# Reading a Minibinder's Interface, One Mutant at a Time

The starting design is a 79-residue minibinder whose two helices lie against a mostly helical surface of its target, a retrotransposon gag domain-containing protein from Sesamum. Nothing here is measured in a lab: structures and outcomes alike come from computer prediction.

Target sequence: MIFLKEFADKYTPPIFRNRKKVEFLELKQNELYVAEYELQFVQLTKYAPKEVSIDELRRDKFERGLRLKIREKIAIKPSSYGALMEVTLRAEETSLERSSTEAK

Starting design: SEELEEELERELRRLERAIRSAANLILRFARFIQESVEEGDSPEDLEFYMESYRRIVPYMVRRAARMIRRARELEERAQ

Computed backbone of the complex, before any changes:
Amino acid sequence: MIFLKEFADKYTPPIFRNRKKVEFLELKQNELYVAEYELQFVQLTKYAPKEVSIDELRRDKFERGLRLKIREKIAIKPSSYGALMEVTLRAEETSLERSSTEAK
Amino acid sequence: SEELEEELERELRRLERAIRSAANLILRFARFIQESVEEGDSPEDLEFYMESYRRIVPYMVRRAARMIRRARELEERAQ
Repeated sequence: MIFLKEFADKYTPPIFRNRKKVEFLELKQNELYVAEYELQFVQLTKYAPKEVSIDELRRDKFERGLRLKIREKIAIKPSSYGALMEVTLRAEETSLERSSTEAK
Repeated sequence: SEELEEELERELRRLERAIRSAANLILRFARFIQESVEEGDSPEDLEFYMESYRRIVPYMVRRAARMIRRARELEERAQ
């Protein structure tokens, strides 16, 4: 049995939560599909309640992490997080369909 | 032709990876929900997580369906 593991287990909730908060603050879509980015985003918001305390903050954080190609396709800023997700998912699907067609 | 057969093989591998990725996301989210219930997260938080899931799944299914359609088209041309 590892001494460091026992020590870490004793202090895990604070250390774990702080690490997750940092992960949230640094989260970007990068190479993720929007669906994958959203699931990580949703999971990490649990550890950063102040950063998503109102819908506008949640929308702003999510949008700023989007790949520029997707963010540019959102012409009208949605008024709720749910609407933002719907538009973002559709924008990526349309882009993927267009790329497939042009490859022909 | 040989080019169409190679493209079909590439699209079939992409389809397999897409389905595997979708399955992995479902499993990770299921674990997240289980942990959230065990931690006593509020019904409002659980509803938020479920609404997110409800929105994501159809897009993942549509992406897979598009790839299946593409693979069928290539298969038809290669014959």

Binder L25, F29, F48 and I56 cover a nonpolar patch formed by target A35, L39 and V42, while salt bridges reach target K46 and E93. Every substitution is in the binder, and each mutant is built on, and compared with, the best design so far, called the incumbent.

## 1. F32R/R66Y

Binder F32 rests on target Q43, and binder R66 pairs with target E93. Is predicted binding stronger or weaker with F32R/R66Y?

Weaker. The mutant has no reliable placement on the target, so its contacts cannot be read. Losing the ring, the salt bridge or both may be responsible.

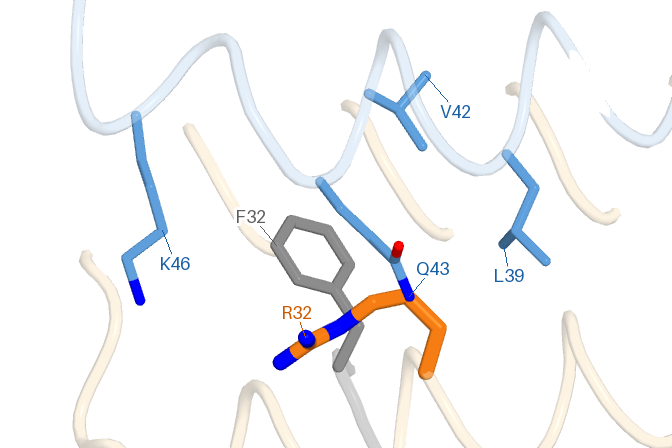
F32R near target L39, V42, Q43 and K46, with the old side chain gray, the new one orange and target residues blue. These views use one predicted model apiece and draw its polar contacts as dashes; the text goes by what most predictions agree on, which may be fewer bonds.

## 2. F32T/R70Y

Binder F32 lies against target Q43; binder R70 has no steady partner. Should F32T/R70Y be considered a downgrade?

Yes, a predicted downgrade. Threonine hydrogen-bonds to target Q43, and the tyrosine finds no lasting contact. A small polar group may be a poor replacement for a broad ring.

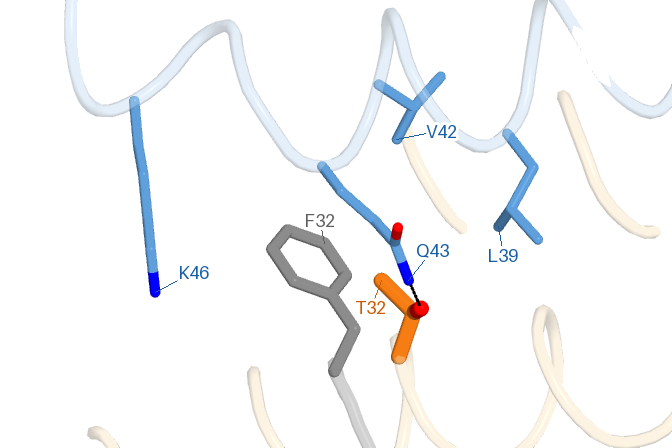
F32T beside target L39, V42, Q43 and K46.

## 3. L25I/D41Y

Binder L25 touches target E36 and L39, and D41, in the binder's loop, pairs with target K46. Would L25I/D41Y be a gain or a loss?

A predicted loss. Isoleucine keeps both contacts and adds target A35, but tyrosine merely leans on K46. The missing charge pair is a plausible cause.

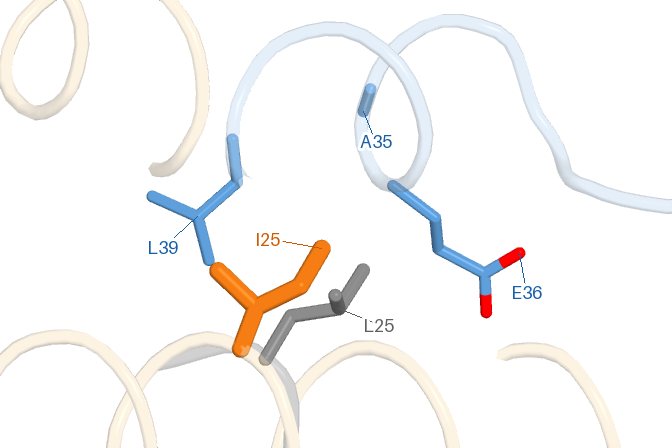
L25I among target A35, E36 and L39.

## 4. S52A/Y53L

Binder S52 hydrogen-bonds to target E38, while binder Y53 makes no steady contact. True or false: S52A/Y53L weakens predicted binding.

False; it improves, and this mutant becomes the incumbent. Alanine nestles against target V42, and leucine stays off the interface. Both favor helices, which may help, though their effects cannot be separated.

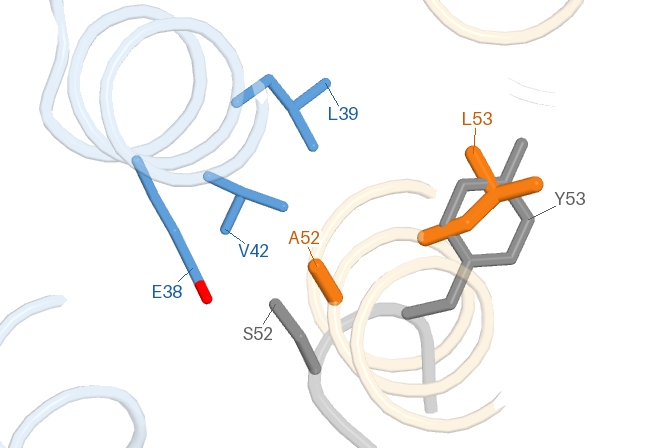
S52A/Y53L with target E38, L39 and V42.

## 5. F48H/R66I

Binder F48 contacts target V42, R58 and Y81; binder R66 pairs with target E93 and E97. Does F48H/R66I make binding stronger or weaker?

Weaker, by prediction. Histidine hydrogen-bonds to target R58 but leaves V42, and isoleucine cannot form salt bridges. One new hydrogen bond apparently does not repay these losses.

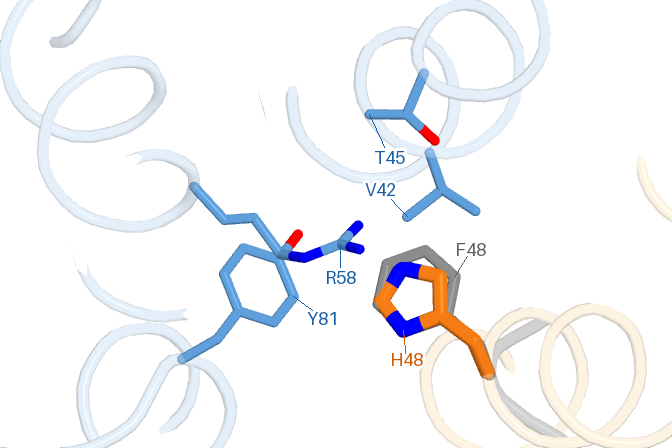
F48H near target V42, T45, R58 and Y81.

## 6. I56L/Y59S

Binder I56 sits among target A35, E38, L39 and L89. Binder Y59 touches target A35, L89 and E93 and hydrogen-bonds to E92. Is I56L/Y59S a step down?

Yes, in the prediction. Leucine keeps only target A35 and L39, and serine just grazes A35 and L89. Thinning two neighboring sets of contacts at once may be the cost.

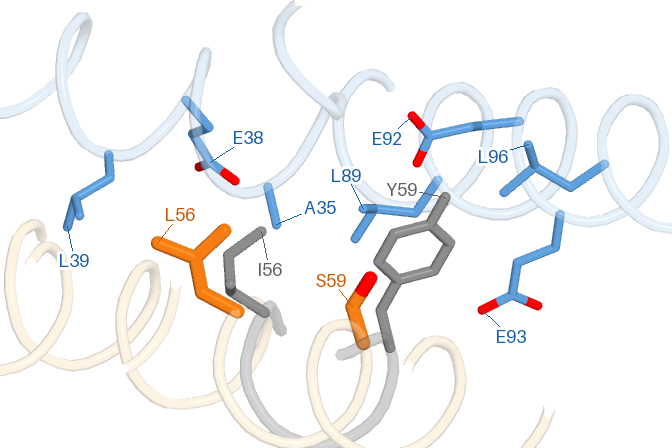
I56L/Y59S facing target A35, E38, L39, L89, E92 and E93.

## 7. I56W/R63Y

Binder I56 lies on the nonpolar patch, and binder R63 on target Y33. Would I56W/R63Y bring a gain or a loss?

A large predicted loss. Tryptophan touches target A35 and L39 but not E38 or L89, while tyrosine hydrogen-bonds to Y33. Tryptophan may be too bulky, but the contacts do not explain so steep a fall.

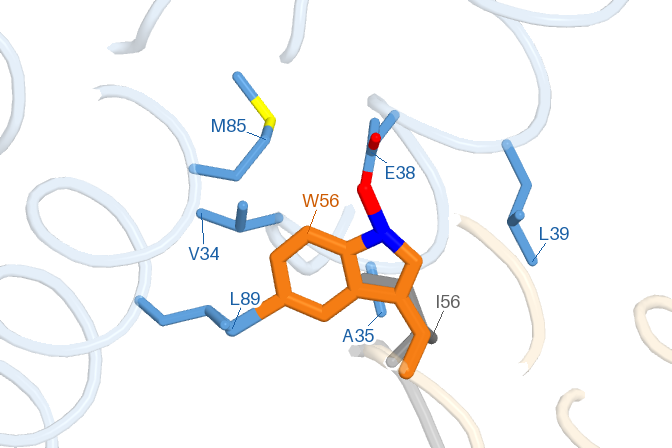
I56W among target V34, A35, E38, L39, M85 and L89.

## 8. N24K/F29H

Binder N24 has no steady partner; binder F29 covers target L39, V42 and Q43. True or false: with N24K/F29H, the design binds less well.

False; it is predicted to bind better and becomes the incumbent. Histidine stays on target L39 and hydrogen-bonds to Q43, while lysine remains unpaired. A polar ring may suit this border between greasy and polar surface.

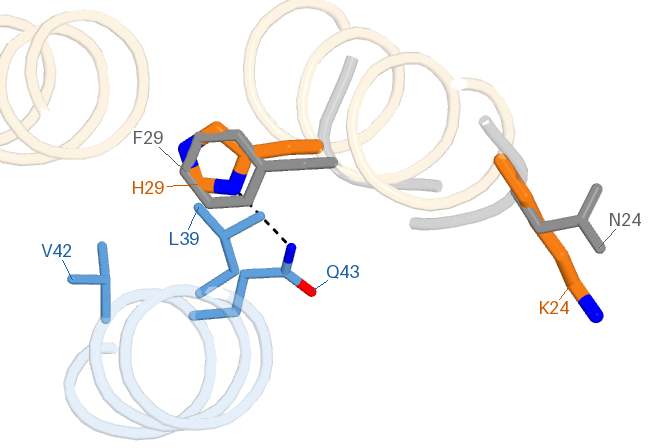
F29H/N24K with target L39, V42 and Q43.

## 9. R28I/D41K/R62K

Binder R28 brushes target Q43, and binder D41 and R62 pair with target K46 and E93, respectively. Is binding stronger or weaker after R28I/D41K/R62K?

Far weaker, as modelled, with no dependable bound arrangement. Placing a lysine by target K46 could turn attraction into repulsion, though the other substitutions may contribute.

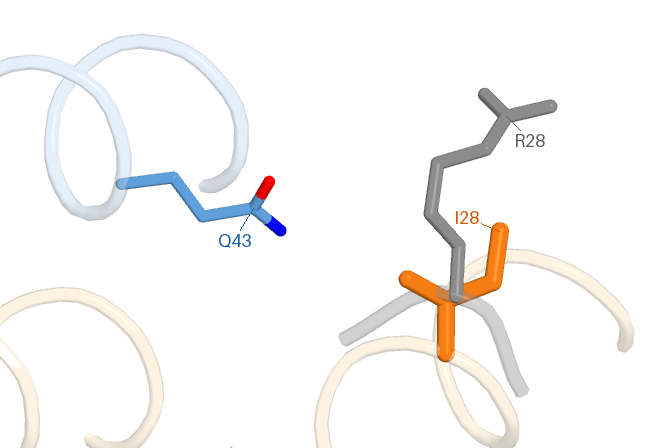
R28I near target Q43, with the mutant laid onto the earlier design's pose.

## 10. F48Y/I56F/M60S

Binder F48 contacts target V42, R58 and Y81, binder I56 meets target A35, E38 and L39, and binder M60 skims A35. Does F48Y/I56F/M60S count as a downgrade?

No, it is a predicted upgrade and the new incumbent. Tyrosine keeps all three contacts and, like the earlier histidine, hydrogen-bonds to target R58. Phenylalanine spans target A35, E36 and L39, while serine has no steady contact. Adding a hydrogen bond without giving up packing may help, but the three substitutions share the credit.

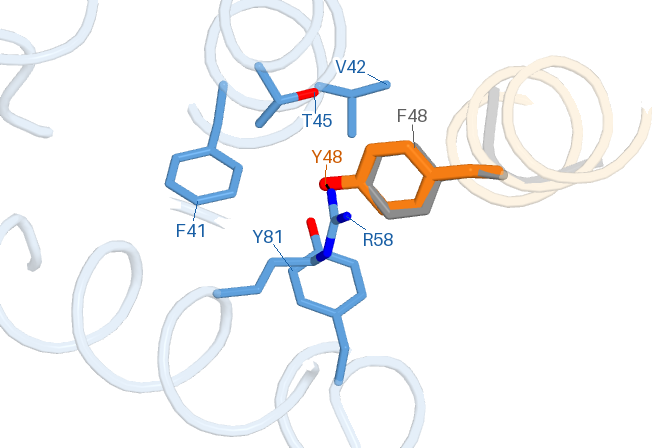
F48Y amid target F41, V42, T45, R58 and Y81.

## 11. P58D/Y59A

Binder P58 makes no steady contact, and binder Y59 now rests only on target A35. Is P58D/Y59A a gain or a loss?

A predicted gain, which is carried forward. Aspartate has no partner, alanine lightly touches target A35 and L89, and binder R66 pairs with target E93 again. Removing a proline may steady the second helix, and the tyrosine had few contacts left to lose.

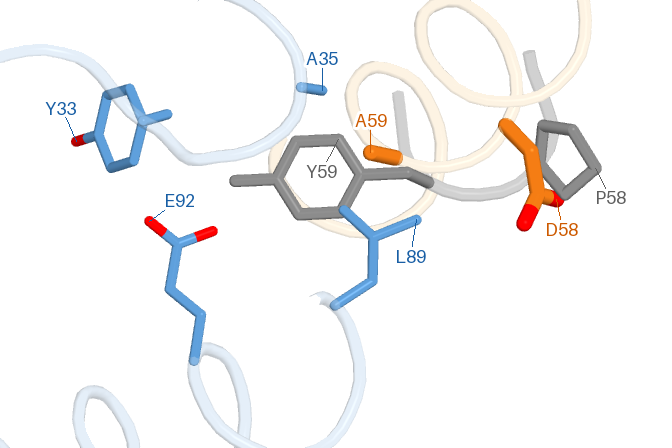
Y59A/P58D with target Y33, A35, L89 and E92.

## 12. F32L/A59P

Binder F32 lies across target Q43 and K46; binder A59 grazes target A35 and L89. True or false: F32L/A59P weakens binding.

True; predicted binding falls sharply, and no trustworthy pose emerges. Proline may disrupt the helix, and leucine may cover less than the ring did.

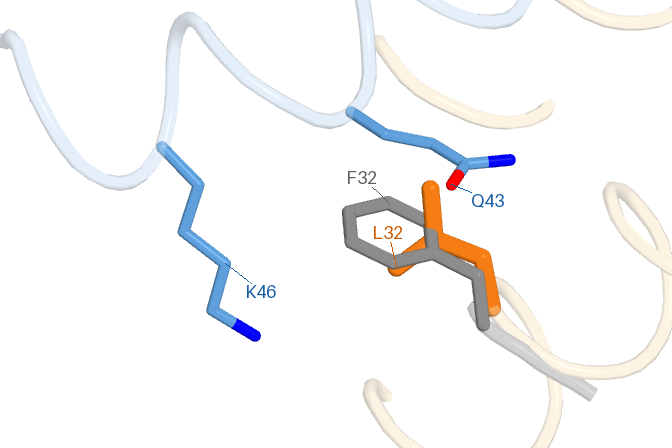
F32L near target Q43 and K46, with the mutant overlaid on the earlier design's pose.

## 13. V37A/A52S

Binder V37 has no steady partner, and binder A52 touches target E38 and V42. Does V37A/A52S bind more strongly or more weakly?

Neither; the predictions are about equal, and the incumbent stays. Serine keeps both contacts, and the new alanine makes none. Either small residue seems to fit at 52, so the fourth mutant's gain may owe something to Y53L.

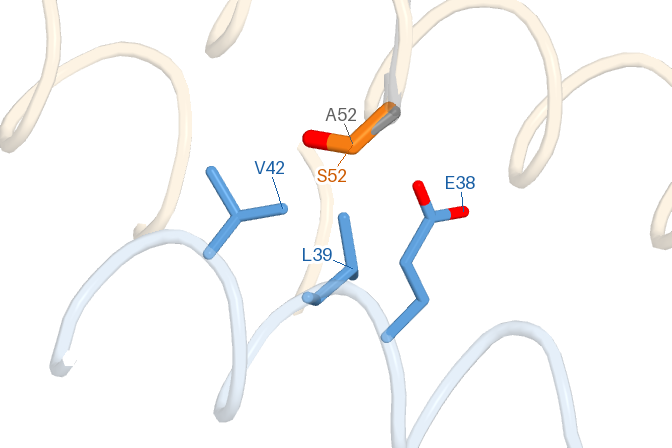
A52S beside target E38, L39 and V42.

## 14. L27R/D41E

Binder L27 lacks a steady contact, while binder D41 pairs with target K5 and K46. Should L27R/D41E be called a downgrade?

No, it is predicted to be a lateral move and is not kept. Arginine finds no partner, and glutamate holds target K46 but not K5. Negative charge seems to matter more here than length.

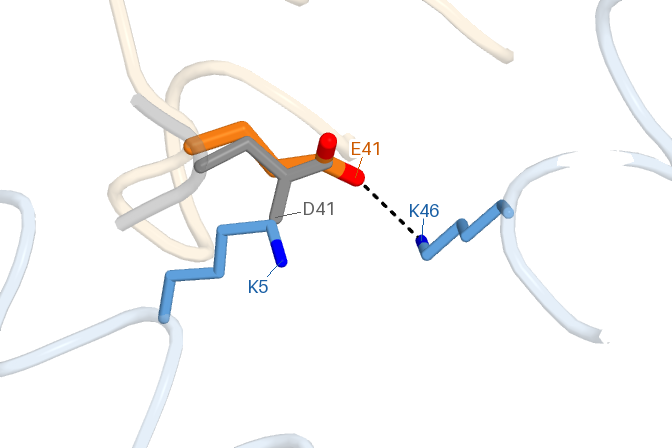
D41E with target K5 and K46.

## 15. L25F/R55Y

Binder L25 touches target E36; binder R55 pairs with target E38 and lies along M85 and L89. Would L25F/R55Y be a gain or a loss?

A large computed loss. Phenylalanine adds target A35 and L39, but tyrosine reaches only G82. Arginine's charged tip and long nonpolar stem are probably hard to replace together, although the larger ring at 25 may also interfere.

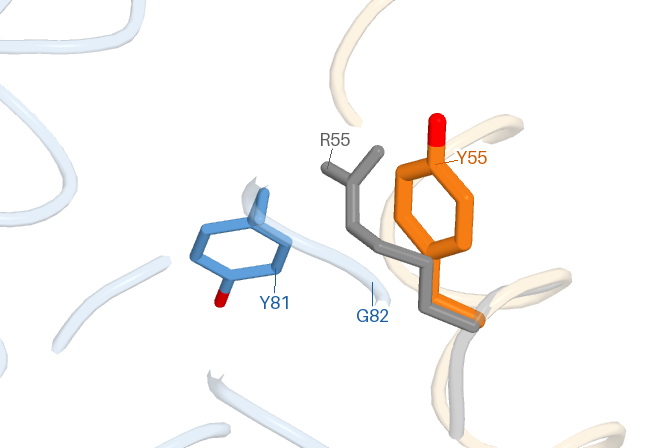
R55Y near target Y81 and G82, with the old binder laid onto the new pose.

## 16. E39K/R54F/R63Y

Binder E39 pairs with target K46 and touches K5 and A8. Binder R54 pairs with target E86, and binder R63 rests on target Y33. True or false: E39K/R54F/R63Y binds less well than the incumbent.

True, as predicted. Lysine scarcely reaches target K46 and phenylalanine has no steady contact. Tyrosine adds target L96 and a hydrogen bond to E92, which apparently cannot offset two lost salt bridges.

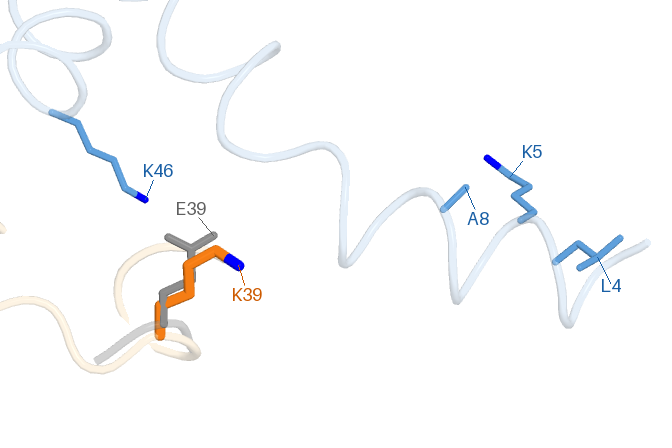
E39K near target L4, K5, A8 and K46.

## 17. V37E/G40A

Binder V37 has no lasting contact, and G40, in the binder's loop, brushes target L4 and K5. Is V37E/G40A stronger or weaker?

Neither; predicted binding is about the same, so the incumbent remains. Neither new residue holds the target, suggesting that these positions contribute little.

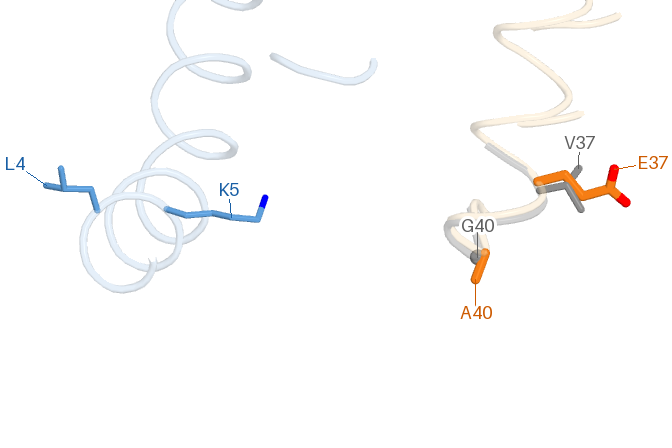
G40A/V37E with target L4 and K5.

## 18. F32H/R62K

Binder F32 spans target Q43 and K46, and binder R62 pairs with target E93. Is F32H/R62K a downgrade?

Yes, a predicted one. Histidine keeps only target Q43, and lysine hardly reaches E93. Binder S36 and D41 also lose their bonds to target K46, so phenylalanine may help hold that lysine in place.

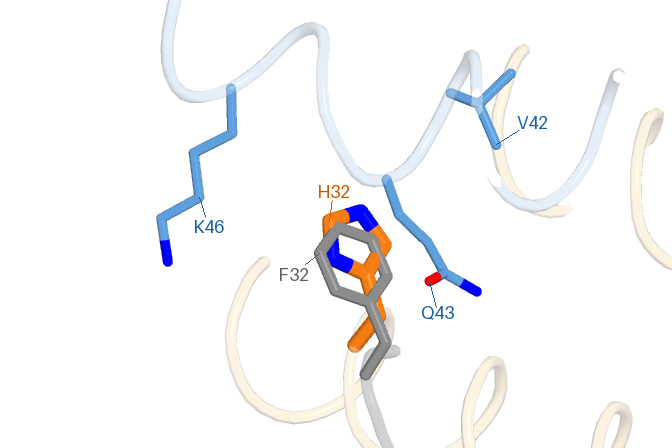
F32H beside target V42, Q43 and K46.

## What this target wants

The best design is the eleventh mutant, carrying N24K/F29H/F48Y/S52A/Y53L/I56F/P58D/Y59A/M60S. It has a confidently modelled interface and is predicted to bind far better than the start.

Final design: SEELEEELERELRRLERAIRSAAKLILRHARFIQESVEEGDSPEDLEYYMEALRRFVDASVRRAARMIRRARELEERAQ

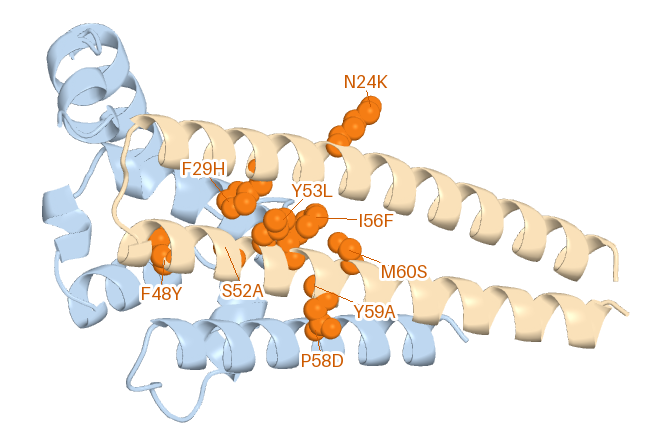
The whole final complex, with the target pale blue, the binder pale orange and side chains that differ from the start as orange spheres.

Because substitutions always came in groups, preferences at single positions are inferences. At the center, the predictions favor binder F56 over target A35 and L39, with a small residue at 52 against target V42. Nearby they favor rings that both pack and hydrogen-bond: binder H29 at target Q43, and binder Y48 at target R58. They also favor keeping binder F32 across target Q43 and K46, since every mutant replacing it fares worse.

Around the edges, the predictions favor complementary charge: acidic binder residues at 39 and 41 facing target K46, and binder arginines at 54, 55, 62 and 66 facing target E86, E38 and E93. Binder positions 27, 37 and 40 appear tolerant. The changes to avoid, by these predictions, are lysines facing target K46, uncharged replacements for those arginines, tryptophan at binder position 56 and proline within the second helix.